# Editing an antibody against rice sulfhydryl oxidase 1

The target is the ERV/ALR sulfhydryl oxidase domain of sulfhydryl oxidase 1 from Oryza sativa subsp. japonica.

Target sequence: SKSETRGFSCGLWVLMHSLTVRIGDGESQSTFTSICDFIHNFFICEECRKHFYEMCSSVSAPFRTARELSLWLWSTHNKVNMRLMKEEKDMGTGDPLFPKVTW

Starting antibody Fv, with the heavy chain (HC) and light chain (LC) each numbered sequentially: VH: QVQLVESGGGVVQPGRSLRLSCAASGFTFRYASMHWVRQAPGKGLEWVAVIKGGDDKTYSVDSVKGRFTISRDNSKNTLFLQMNSLRAEDTAVYYCAKLSISVFGGLSIAVWGQGTTVTVSS VL: QSVLTQPPSVSAAPGQKVTISCSGSSSNIGRYDVSWYQQLPGTAPKLLIYDNNQRPSGIPDRFSGSKSGTSTTLGITGLQTGDEADYYCGTLEGPDFPWVFGGGTKLTVL

Every structure and change in binding described here is a computer prediction, with nothing measured in the lab.

1. Is predicted binding worse or better with HC T28F? Result: Neither; it is about the same. In CDR-H1, the threonine rests against target S57 and makes backbone hydrogen bonds with S57 and V59. Phenylalanine exchanges these for packing against target Q29, F32, V59 and A61, which may repay the lost bonds. The starting design remains the reference, the best so far and the base for the next mutant.

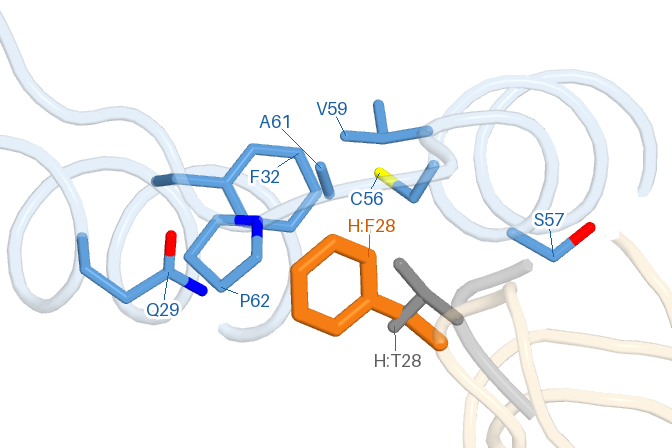
HC T28F, with the old side chain gray, the new one orange and target residues blue, including Q29, F32, S57 and V59. In every panel, a dashed line is a polar contact in that particular model; the discussion ignores those that don't recur across predictions.

2. Is the mutant with HC A32Q and LC D96E predicted to bind more tightly than the reference? Result: No, far less tightly. HC A32 only grazes target E54 and S57, while LC D96 in CDR-L3 forms a salt bridge with target K50. The mutant cannot be placed reliably, so its contacts are unknown. Glutamine may crowd CDR-H1, but neither edit is tested alone.

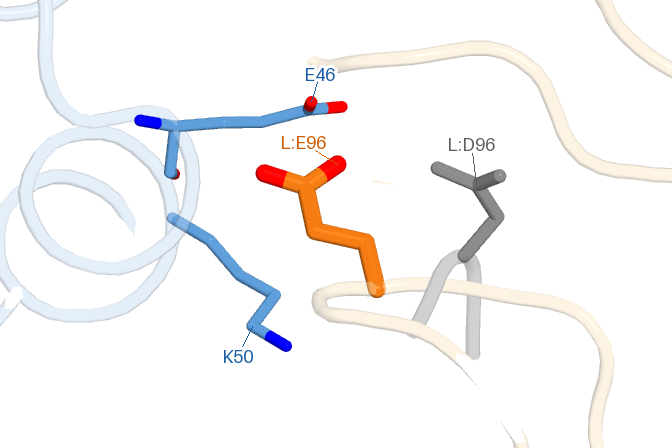
LC D96E with target E46 and K50.

3. Would you expect HC G26H, G53M and D55I to loosen the antibody's hold? Result: No, the modelled hold is essentially unchanged. HC position 26 skims target S60 either way. In CDR-H2, methionine adds packing against target K50 and Y53, while isoleucine loses most of the aspartate's contact with target H40. Target E54 gains a salt bridge with HC K98 but loses its hydrogen bonds to HC S33. These trades may cancel, and the edits are not kept.

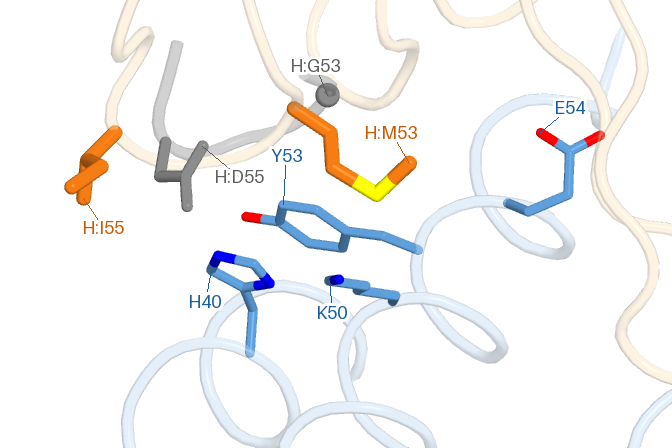
HC G53M and D55I with target H40, K50, Y53 and E54.

4. What's the likely effect of HC Y31N with HC D55N? Result: A large predicted loss in binding. In the reference, HC Y31 nestles among target F32, C36, D37, Y53, C56 and S57 and hydrogen-bonds to D37, while HC D55 lies against target H40. The mutant has no dependable pose. Since mutant 3 tolerates losing the aspartate, the likelier cause is replacing the broad aromatic ring with a small amide.

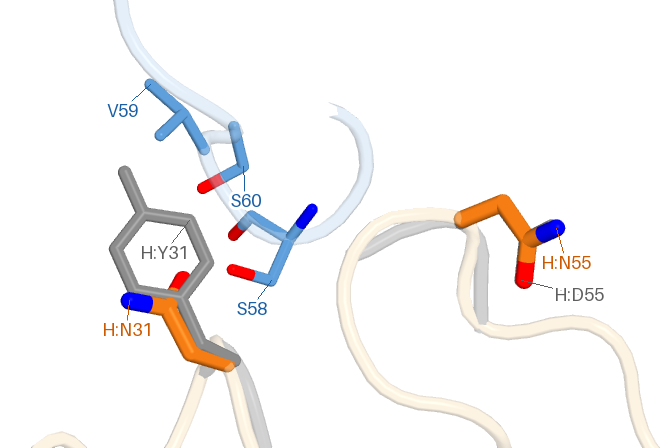
HC Y31N and D55N with target S58, V59 and S60, the reference overlaid on the mutant's pose.

5. Does HC I101V make predicted binding worse or better? Result: Better. The CDR-H3 isoleucine sits against target H51, E54 and M55. Valine, one carbon smaller, keeps E54 and M55 but gives up H51. No new contact explains the gain, though a smaller hydrophobic group may let the loop settle more comfortably on the helix. This mutant becomes the reference.

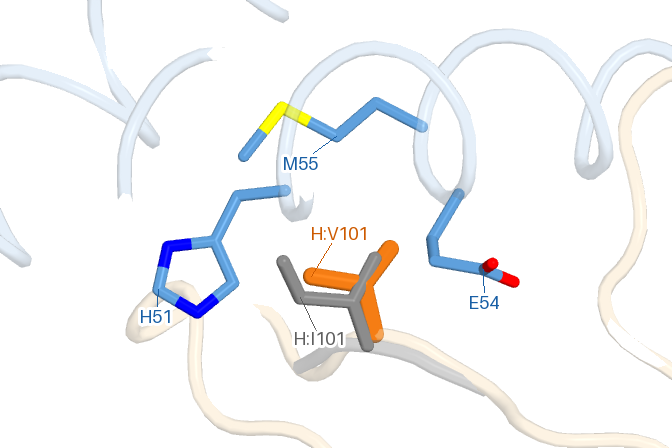
HC I101V with target H51, E54 and M55.

6. Do HC T28I, A32Q and V101R give tighter modelled binding than the reference? Result: No, much weaker. The edits replace the threonine bonded to target S57 and V59, the alanine near target E54, and the valine against E54 and M55. No convincing complex emerges. Arginine may be too long where valine fits, and HC A32Q again accompanies a large loss, but the blame cannot be divided.

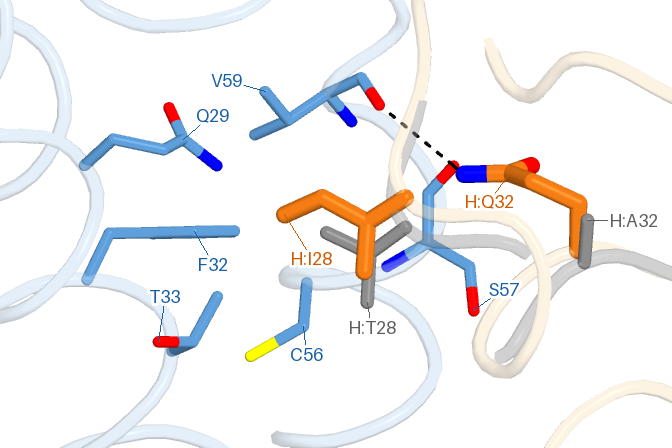
HC T28I and A32Q with target Q29, F32, S57 and V59, the reference overlaid on the mutant's pose.

7. Should HC F27T and K98T be expected to loosen the hold on the target? Result: Yes, the predicted hold loosens greatly. HC F27 only brushes target S57, V59 and S60, and HC K98 hydrogen-bonds to S57. The mutant's placement is too uncertain to read. Residues at these sites often support the shapes of CDR-H1 and CDR-H3, so the damage may lie partly within the antibody.

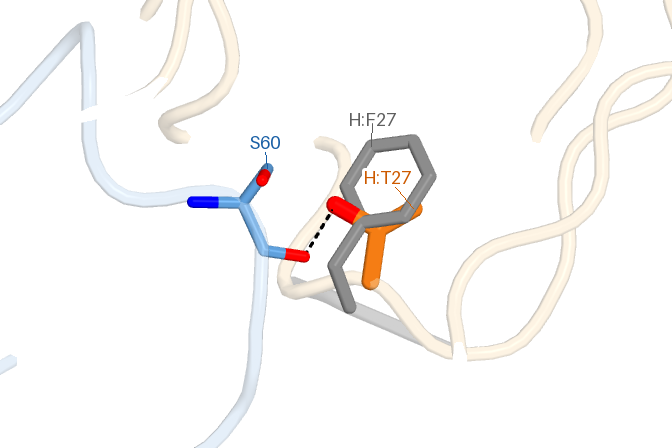
HC F27T with target S60, the reference overlaid on the mutant's pose.

8. What are HC D56G and V103D likely to do? Result: They bring a predicted gain in binding. HC position 56 has no lasting target contact before or after. In CDR-H3, a valine that only skirts target K79 and M82 becomes an aspartate that forms a salt bridge with K79, while LC P95 loses its backbone hydrogen bond to target K50. The charge pair is a plausible cause, although glycine could help by relaxing CDR-H2. Both edits join the reference.

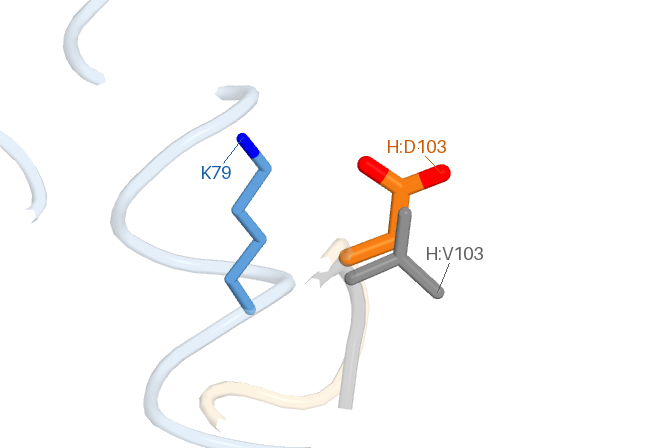
HC V103D with target K79.

9. Is computed binding worse or better with HC F27N, Y31P and L107Q? Result: Far worse. The edits remove HC F27 at the interface edge, the extensively packed ring of HC Y31, and the CDR-H3 leucine lying against target H51 and E54. There is no trustworthy pose to compare. The loss fits a need for the tyrosine, as in mutant 4, but proline's backbone restriction or either polar replacement could contribute.

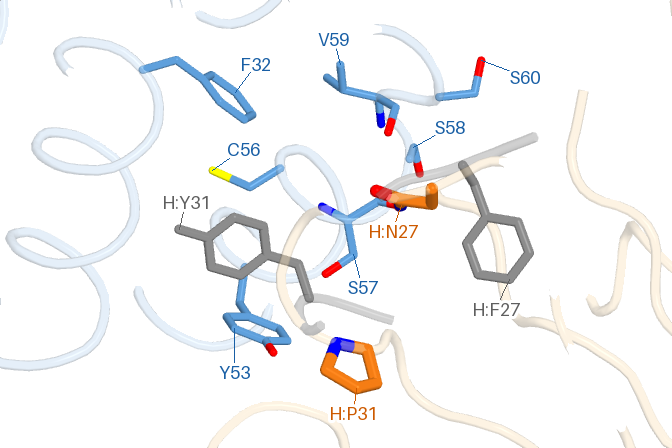
HC Y31P and F27N with target residues including F32, Y53, C56 and S57.

10. Is the HC G54W and G105D mutant expected to bind more tightly than the reference? Result: No, less tightly. HC G54 hardly reaches target Y53, whereas tryptophan packs against Y53 and K50 and makes a backbone hydrogen bond to target H40. At HC 105, aspartate replaces a backbone hydrogen bond to target H51 with side-chain bonding and packing, and pairs with target R83. However, HC T28 loses its backbone pairing with target S57 and V59. The added bulk may shift the antibody, or the loops may need glycine's flexibility.

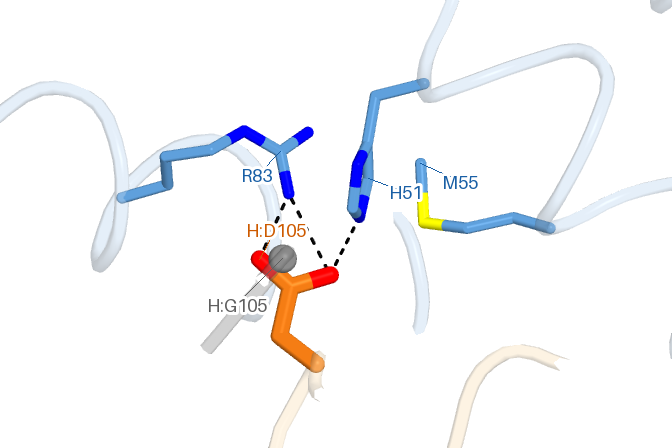
HC G105D with target H51, M55 and R83.

11. Would you expect a looser hold from HC G54Y and D55L? Result: Yes, far looser in the prediction. Both CDR-H2 positions make only glancing contact in the reference. Tyrosine now presses against target D37, H40 and Y53, and leucine against H40. Meanwhile, HC Y31 loses its packing with target Y53, and LC F97 with target E54. As in mutant 10, a ring at HC 54 may disturb more useful contacts than it adds.

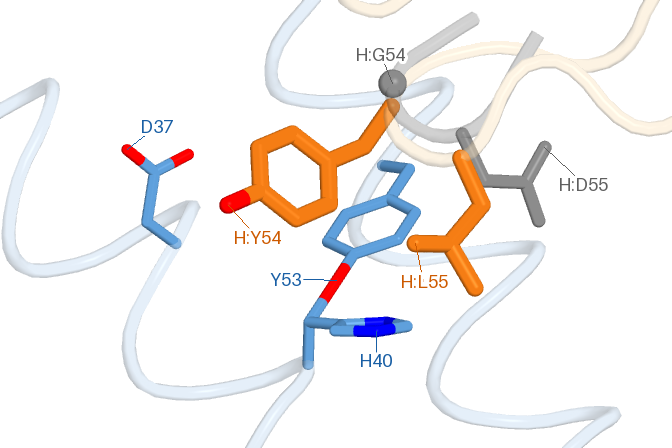
HC G54Y and D55L with target D37, H40 and Y53.

12. What's the likely effect of HC S100E with LC D96N and P98V? Result: A gain in modelled binding. None of the three positions contacts the target steadily in the reference. LC N96 now hydrogen-bonds to target K50, HC E100 just reaches target S58, and LC V98 stays clear. LC P95 regains its backbone bond to K50, and LC Y32 bonds to target E47. This polar network may outweigh losing the HC D103 salt bridge and the packing of LC F97 against target E54. All three edits enter the reference, their separate contributions unknown.

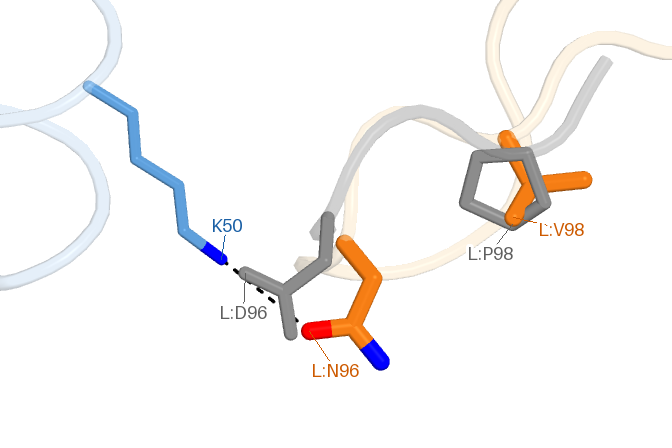
LC D96N and P98V with target K50.

13. Does the mutant with HC V101I, HC D103V and LC P95E have tighter predicted binding than the reference? Result: No, far weaker. The HC edits restore the starting residues, one beside target E54 and M55 and the other near target K79. The LC edit replaces a proline whose backbone bonds to target K50. No reliable binding arrangement is found. Proline may hold CDR-L3 in shape, but its loss cannot be separated from the reversions.

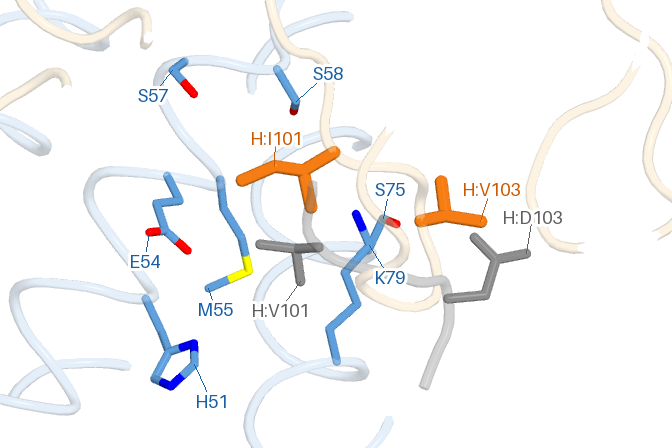
HC V101I and D103V with target residues including H51, E54, M55 and K79.

14. Is binding predicted to be worse or better with HC S33N? Result: Worse. This CDR-H1 serine hydrogen-bonds to target E54 through both backbone and side chain. Asparagine keeps a side-chain bond and adds packing, but loses the backbone bond. CDR-H2 gains contacts with target H40 and K50, while LC P95 and N96 lose their bonds to K50. The larger residue appears to nudge the antibody into a poorer fit, and the edit is dropped.

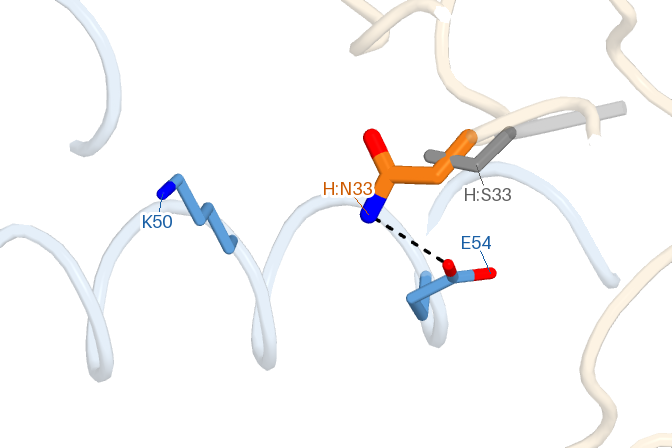
HC S33N with target K50 and E54.

The best design overall is mutant 12, carrying HC D56G, S100E, I101V and V103D with LC D96N and P98V. It is predicted to bind far better than the starting antibody, with moderate confidence in the modelled interface.

Final sequence: VH: QVQLVESGGGVVQPGRSLRLSCAASGFTFRYASMHWVRQAPGKGLEWVAVIKGGDGKTYSVDSVKGRFTISRDNSKNTLFLQMNSLRAEDTAVYYCAKLEVSDFGGLSIAVWGQGTTVTVSS VL: QSVLTQPPSVSAAPGQKVTISCSGSSSNIGRYDVSWYQQLPGTAPKLLIYDNNQRPSGIPDRFSGSKSGTSTTLGITGLQTGDEADYYCGTLEGPNFVWVFGGGTKLTVL

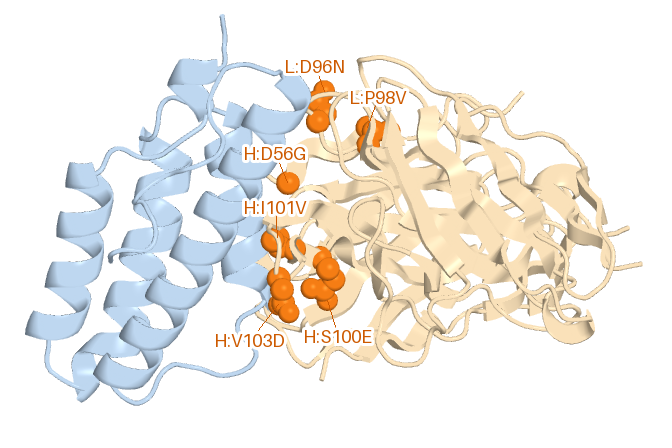
The final complex, with the target pale blue, the antibody pale orange and side chains that differ from the start as orange spheres.

For this target, the predictions favor an aromatic side chain at HC 31, where tyrosine lies among target F32, C36, Y53, C56 and S57 and joins HC R30 in engaging target D37. Around target H51, E54 and M55, they favor a small hydrogen-bonding serine at HC 33 and aliphatic packing from HC L99, V101 and L107. Valine at HC 101 is the only improvement traced to a single edit. HC T28 pairs with the target backbone, though phenylalanine does about as well there.

The target's charged residues appear to suit polar partners: LC R31 and Y32 for E47, LC N96 and the LC P95 backbone for K50, and LC D33 for K86. Aspartate at HC 103 is retained, but its salt bridge to target K79 does not persist.

The predictions argue against asparagine at HC 33. With less certainty, because the edits come in groups, they also discourage replacing HC F27 or Y31, glutamine at HC 32, and large rings at HC 54. In these models, extra contacts are a poor guide when they come at the expense of existing ones.